# Side-chain swaps in a minibinder against a Sel1 repeat protein

The target is a Sel1 repeat family protein from Spirochaetota, or possibly one domain of it: MDKRVILFFLIPMFLFGGDLDDRKNSALKEADKYFQKKNWLKLLETAKNLSSWGEKEALKKVLDQAILLVMAKESEAGAYQLSTLYFKNGDLKNSLYWEKTAERIALKKKKNWKKS

The starting binder has 78 residues: SNIDWINDVVKKFVDNVGDEDVVQRAVSAKSTSELKSIRSALEKYIPEVAKAHGSPDSQDVLVLKFLHRAINREIRDR

Here is the predicted structure of the unmutated complex.
């Protein structure tokens, strides 16, 4: 029937109520949790939410945490997500850097793409 | 179906906290003919998911784009 829905790994928290400072502070608390759990996927989704809310200082903190995890994992997907967030926030130099970093990661892993 | 396979690969990737070898193993198990069919379905599916999520850069969309790159690389290198 309709197969356009993908299962989300993140459940939206937009409806828990409260003012904008509560939303930001909750996201920072969740970011610390995801960072300690090494969950770069949810950490970057938290960063995306902070970006969409215009929370520039909180975003910088969470992006710095995400960078550590993405580089420790050597994640192409994570590097591309970093590039996208920097682009949407007007940081074109970091956006380019992380796009190229994703490409370098992909080249490093090319032997994993060639198994039979 | 191709969409069911795509969703399953994305779910496994997320469940394993972005294990990119999970994606490569799934892609490597398909024939070139199957990968071309999946790629066609994926190219149609990505904008549909972006519309449903209201963002071309939601995390699920970005994971689908990673899968698309992996499929393209596999077809190219065969």
């Amino acid at each position: 029937m309709d197969k356009r829905v993908i299962l989300f790994f993140l459940i939206p928290m937009f409806l828990f109520g409260g003012d904008l400072d509560d939303r930001k502070n909750s996201a920072l608390k969740e970011a610390d949790k995801y960072f300690q759990k090494k969950n770069w996927l949810k950490l970057l989704e938290t960063a995306k939410n902070l970006s969409s809310w215009g929370e520039k200082e909180a975003l910088k903190k969470v992006l710095d945490q995400a960078i550590l995890l993405v580089m420790a994992k050597e994640s192409e997907a994570g590097a591309y997500q970093l590039s996208t967030l920097y682009f949407k926030n007007g940081d074109l130099k970091n956006s380019l850097y992380w796009e190229k970093t994703a490409e370098r990661i992909a080249l490093k892993k090319k032997k994993n793409w060639k198994k039979s | 179906s191709n969409i069911d396979w795509i969703n399953d690969v994305v779910k496994k990737f997320v469940d394993n906290v972005g294990d990119e070898d999970v994606v490569q193993r799934a892609v490597s198990a398909k024939s070139t003919s199957e990968l071309k069919s999946i790629r066609s379905a994926l190219e149609k599916y990505i904008p549909e998911v972006a519309k449903a999520h209201g963002s071309p850069d939601s995390q699920d969309v970005l994971v689908l784009k990673f899968l698309h790159r992996a499929i393209n690389r596999e077809i190219r290198d065969r």

The site is largely helical. It includes the target's nonpolar W40, L41 and A77, polar S75 and Q81, and charged E76 and K109, together with a mostly hydrophobic loop running from R4 to L10. All structures and binding outcomes described here are computed, not measured. Each round applies one or more swaps to the parent, the best design up to that point.

## 1. Position 17

Swapping V to A at position 17 is predicted to be highly advantageous. This binder loop residue still rests against target N39 but gives up its backbone hydrogen bonds to target W40 and K73. Binder G18 now bonds to W40 instead, and binder D57 gains a backbone hydrogen bond to target K48. The smaller side chain may let the loop settle more comfortably. This variant becomes the parent.

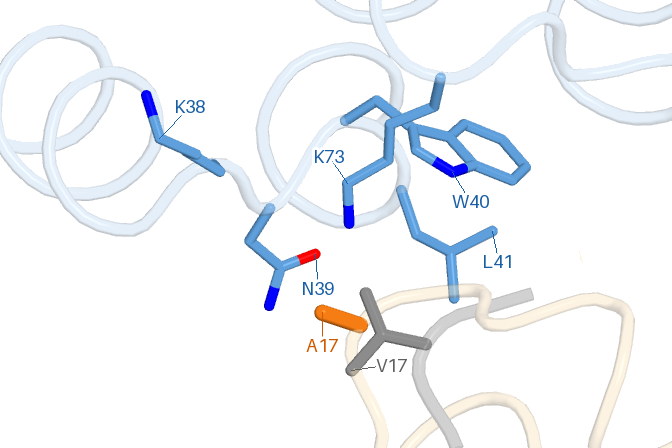
V to A at position 17, with the old side chain in gray, the new one in orange and target residues, including N39, W40 and K73, in blue. Each close-up shows one of several predicted models, with close polar atoms joined by dashes; the description keeps to bonds found in a majority of the models.

## 2. Positions 17 and 76

With A to V at position 17 and R to M at position 76, the modelled interface deteriorates. V17 restores the original loop bonds, and those just gained by binder G18 and D57 disappear. M76 removes a positive charge near target K110 but makes no lasting contact. Round 1 suggests that the reversion is costly, although the effect of M76 is not isolated.

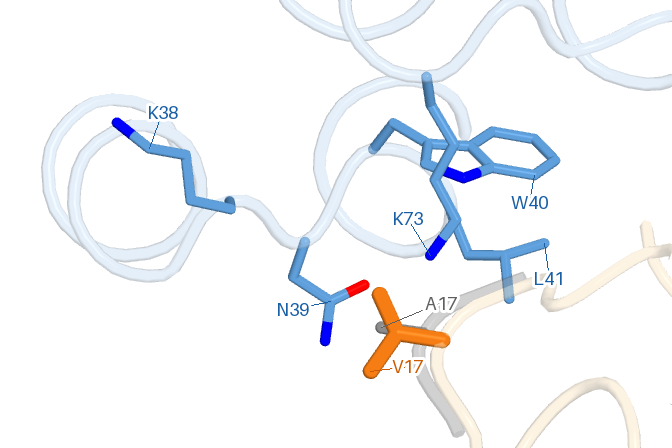
A to V at position 17, beside target N39, W40 and K73.

## 3. Positions 3 and 59

Combining I to L at position 3 with Q to M at position 59 is expected to give a weaker binder. Position 3 only grazes the target in either form. Binder Q59 hydrogen-bonds to target Q81 and the backbone of target L41, whereas methionine fits against both without those bonds. Losing the amide is a plausible cause, but neither swap is tested alone.

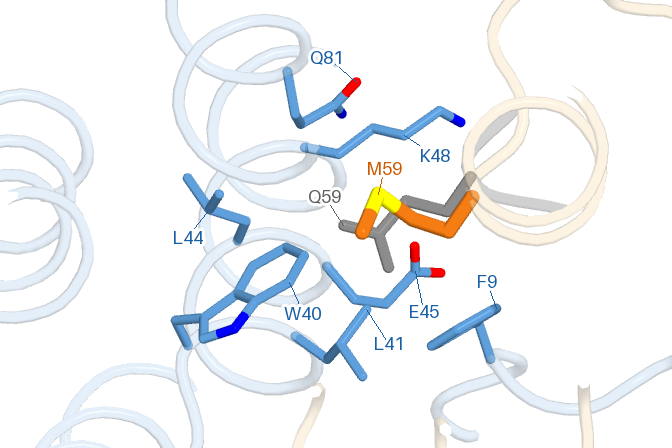
Q to M at position 59, among target F9, L41, E45 and Q81.

## 4. Position 11

The swap of K to S at position 11 is predicted to be damaging. Binder K11 lies against target F9, while serine makes no persistent contact, and the bond from binder D57 to target K48 also goes. Lysine's long hydrocarbon stem probably covers the aromatic ring in a way serine cannot.

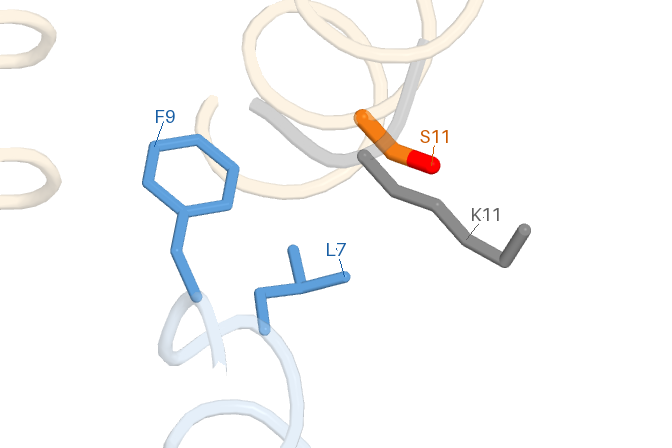
K to S at position 11, near target L7 and F9.

## 5. Positions 45 and 49

Y to F at position 45, together with V to M at position 49, worsens the modelled interface. F45 still touches target I6 but lacks the hydroxyl, and the hydrogen bonds to the backbone of target V5 and L7 vanish. Position 49 shifts from target L7 to V5 and I6, and binder D60 leaves target F9. Either swap could unsettle the target loop.

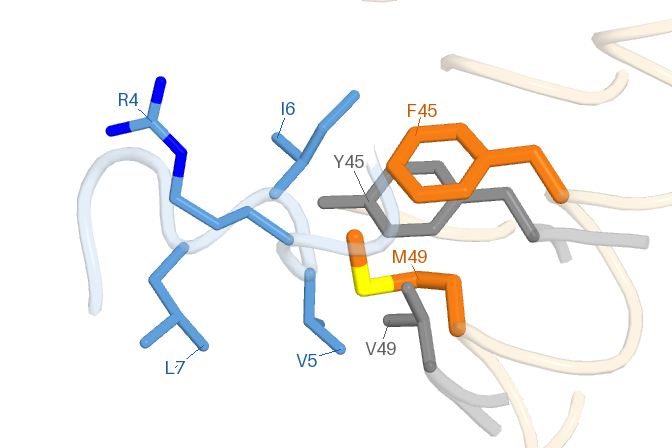
Y to F at position 45 and V to M at position 49, along target R4 to L7.

## 6. Position 20

A much weaker binder is expected from E to K at position 20. In the parent, E20 hydrogen-bonds to target S75 and the backbone of target E76 and A77, and forms a salt bridge with target K109. The lysine variant cannot be placed reliably on the target. A carboxylate suits the exposed backbone NH groups at the start of a helix, whereas lysine cannot accept their bonds and may repel K109.

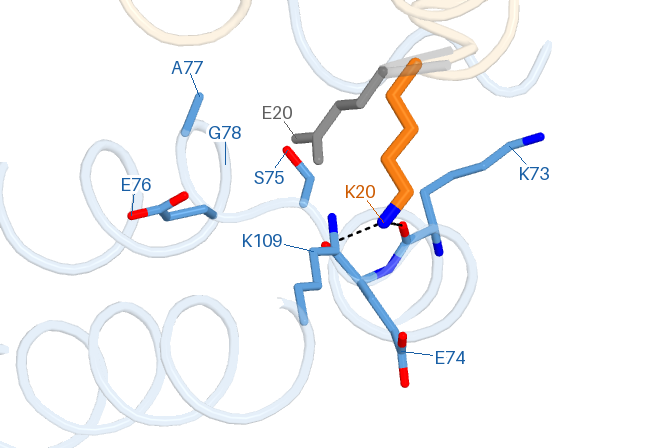
E to K at position 20, with target S75, E76, A77 and K109.

## 7. Position 20

Changing E to L at position 20 is predicted to be severely damaging. Again, no dependable binding arrangement emerges. Because leucine is neutral, repulsion alone is unlikely to explain both this result and that of round 6. The shared problem appears to be loss of the carboxylate and its polar network.

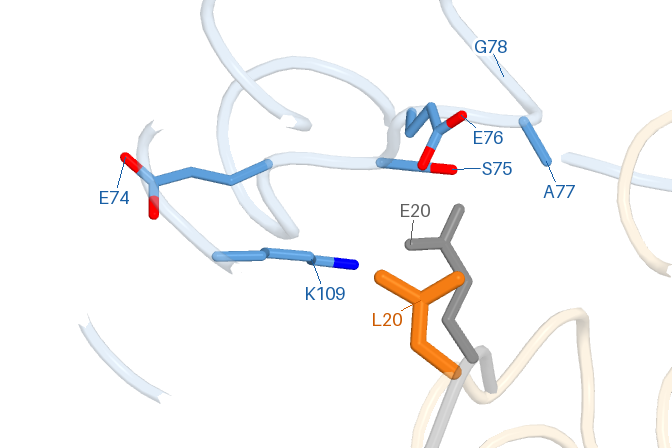
E to L at position 20, overlaid on the parent's pose beside target S75, E76, A77 and K109.

## 8. Position 73

The modelled interface deteriorates with R to K at position 73. Binder R73 forms a salt bridge with target E76, but the lysine only brushes target A106 and K109 to K111. Binder Q24 also loses contact with target W113, and binder D57 its bond to target K48. Since the charge is unchanged, arginine's reach and broad guanidinium group may be what matters.

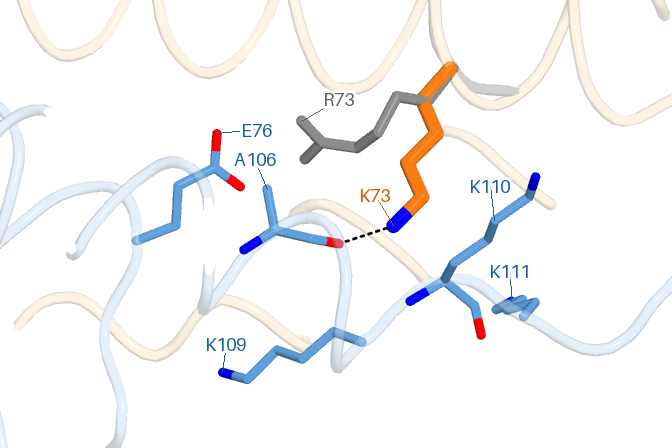
R to K at binder position 73, with target E76, A106 and K109 to K111.

## 9. Position 13

F to L at position 13 yields what is expected to be a far weaker binder. The parent's F13 sits against target W40 and L41, and with leucine the binder's placement becomes uncertain. Hydrophobicity alone seems insufficient at this patch, which may need the broad, flat face of a ring.

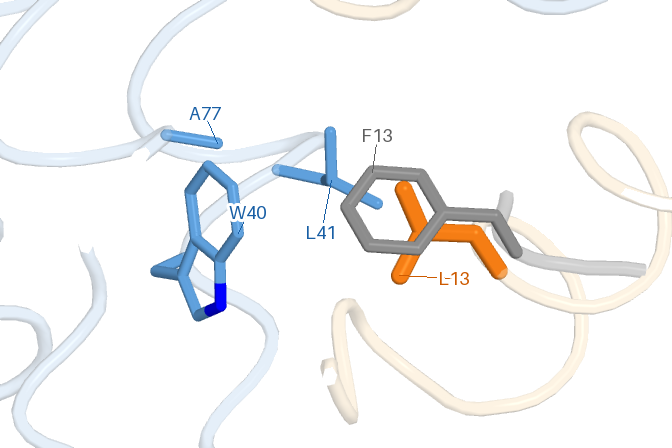
F to L at position 13, facing target W40, L41 and A77.

## 10. Positions 13 and 62

Pairing F to T at position 13 with L to H at position 62 is predicted to be very damaging. No trustworthy model of the complex results. Both swaps add polarity at packing positions, with 13 facing target W40 and L41, and 62 facing target Q81 and T84. Round 9 suggests that losing the ring could suffice, so histidine's share is unknown.

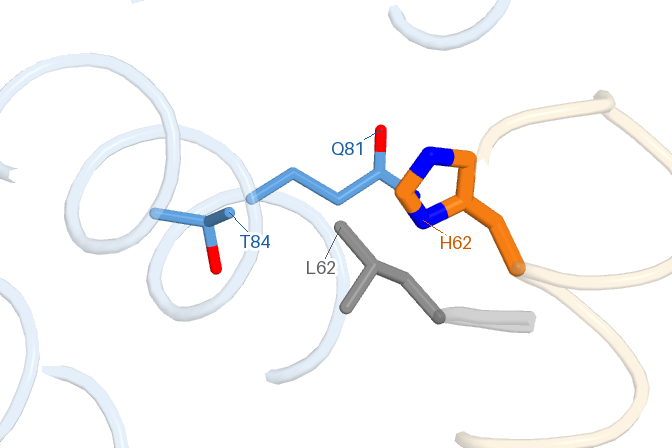
L to H at position 62, next to target Q81 and T84.

## 11. Position 13

On swapping F to Y at position 13, the modelled interface deteriorates sharply. Tyrosine still meets target W40 and L41. Binder A17 gains backbone bonds to target W40 and K73, while binder D60 parts from target F9. These changes do not explain so large a decline. One possibility is that the added hydroxyl fits poorly in a close, nonpolar space.

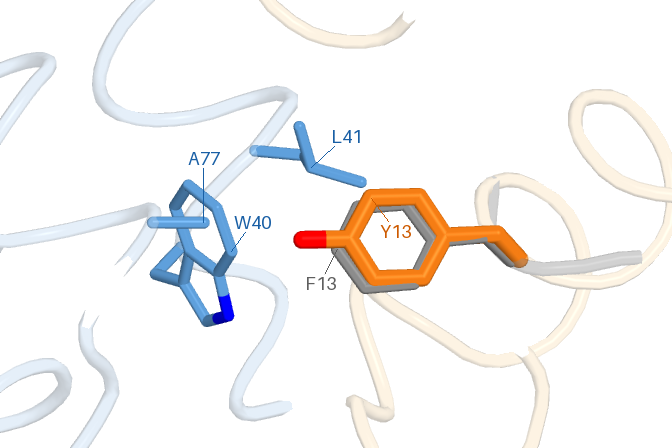
F to Y at position 13, against target W40, L41 and A77.

## 12. Position 66

The variant with F to E at position 66 is expected to bind more weakly. Binder F66 covers target E76 and A77. Glutamate keeps the A77 contact but brings a negative charge close to E76, whose salt bridge with binder R69 is lost. Repulsion and reduced packing probably both contribute.

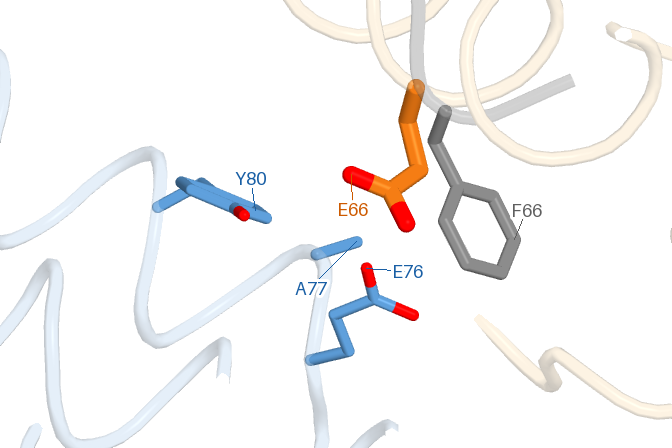
F to E at position 66, near target E76, A77 and Y80.

## 13. Position 11

K to Y at position 11 is predicted to be damaging. Tyrosine retains the contact with target F9, and binder A17 gains a backbone bond to target K73, so the contacts offer no clear cause. Taken with round 4, the result suggests that lysine's charge or flexibility matters beyond simply touching F9. The parent is still the design from round 1.

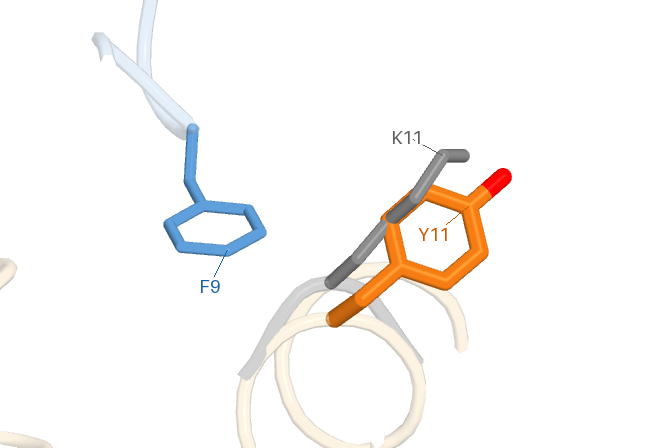
K to Y at position 11, beside target F9.

## 14. Position 20

With E to D at position 20, the modelled interface improves. Aspartate preserves the network with target S75, E76, A77 and K109. Binder F13 now also reaches target A77, and binder A17 makes backbone bonds to target W40 and K73, although binder R69 loses its salt bridge to E76. The shorter acid may draw the surfaces together while supplying the carboxylate that lysine and leucine lack. D20 is carried forward.

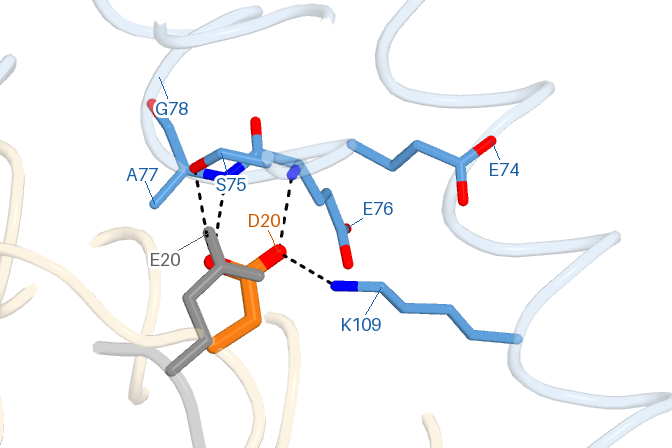
E to D at position 20, with target S75, E76, A77 and K109.

## 15. Positions 25 and 65

A stronger binder is expected from R to N at position 25 plus K to Q at position 65. Neither position contacts the target consistently, before or after. Binder A17 loses its bond to target W40 and binder D20 its packing against target E76, so the contacts leave the gain unexplained. Removing positive charge might suit this lysine-rich target. Both swaps enter the parent, with their separate effects unknown.

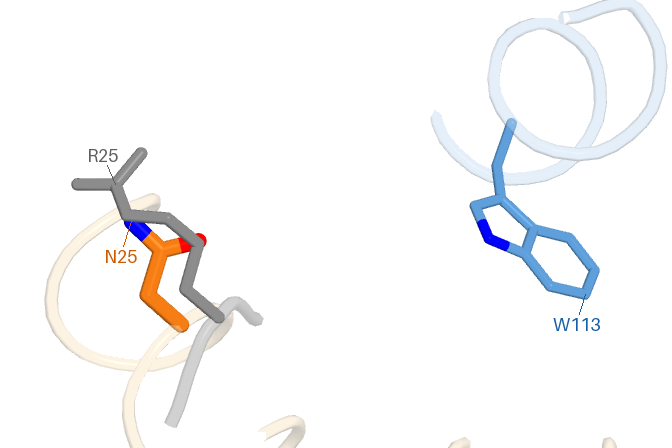
R to N at position 25, shown with target W113.

## 16. Positions 10 and 62

Together, V to T at position 10 and L to F at position 62 are predicted to be damaging. T10 gives up a marginal contact with target F9. F62 keeps target Q81 but trades T84 for A77 and Y80, and binder D20 loses its hydrogen bond to target S75. The bulkier ring may shift the binder, though the swap at position 10 could also contribute.

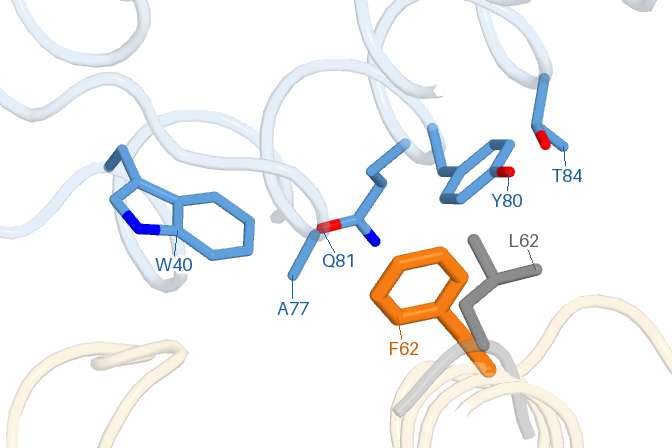
L to F at position 62, among target A77, Y80, Q81 and T84.

## 17. Positions 62 and 73

The modelled interface deteriorates greatly with L to V at position 62 and R to K at position 73. V62 touches target Q81 but no longer reaches T84. The new lysine keeps the salt bridge with target E76 this time, while the bond from binder D20 to target S75 is lost. Lysine alone is unfavorable in round 8, and valine may add to that cost, but the parents differ.

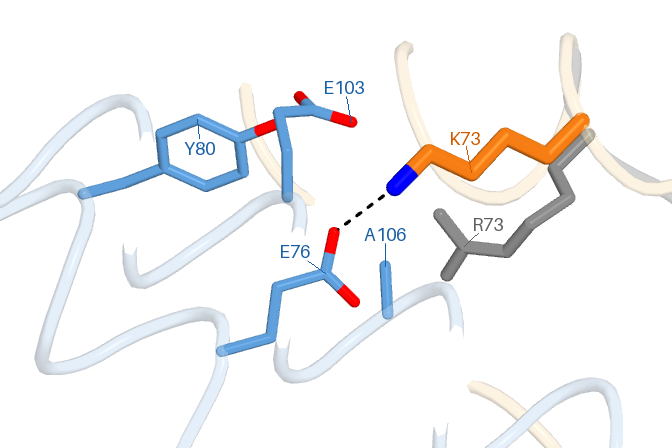
R to K at binder position 73, near target E76, Y80, E103 and A106.

## The resulting design

The best design comes from round 15 and is expected to be a much stronger binder than the starting sequence, with a confidently modelled interface. It carries V to A at position 17, E to D at position 20, R to N at position 25 and K to Q at position 65.

Its sequence is: SNIDWINDVVKKFVDNAGDDDVVQNAVSAKSTSELKSIRSALEKYIPEVAKAHGSPDSQDVLVLQFLHRAINREIRDR

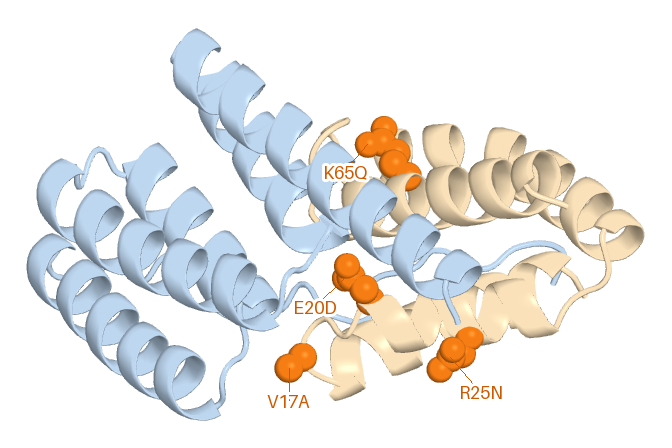
The whole complex, with the target in pale blue, the binder in pale orange and the side chains that differ from the start as orange spheres.

## What this target wants from a binder

The predictions favor two anchors on the binder. One is phenylalanine at position 13, against target W40, L41 and A77. The other is an acid at position 20, preferably aspartate, engaging target S75, K109 and the backbone of E76 and A77. In the binder loop between them, alanine is strongly preferred to valine at position 17.

Around these anchors, the models favor binder K11 beside target F9, and binder F66 and R73 at target E76. Evidence from paired swaps is less direct. It supports keeping the hydrogen-bonding side chains of binder Y45 and Q59, a leucine at position 62 spanning target Q81 and T84, and neutral amides at binder positions 25 and 65.

The predictions argue against removing the acid at position 20, shrinking or hydroxylating the side chain at position 13, and placing an acid at position 66 beside target E76. Even conservative swaps need care, since tyrosine at position 13 and lysine at position 73 are both predicted to weaken binding.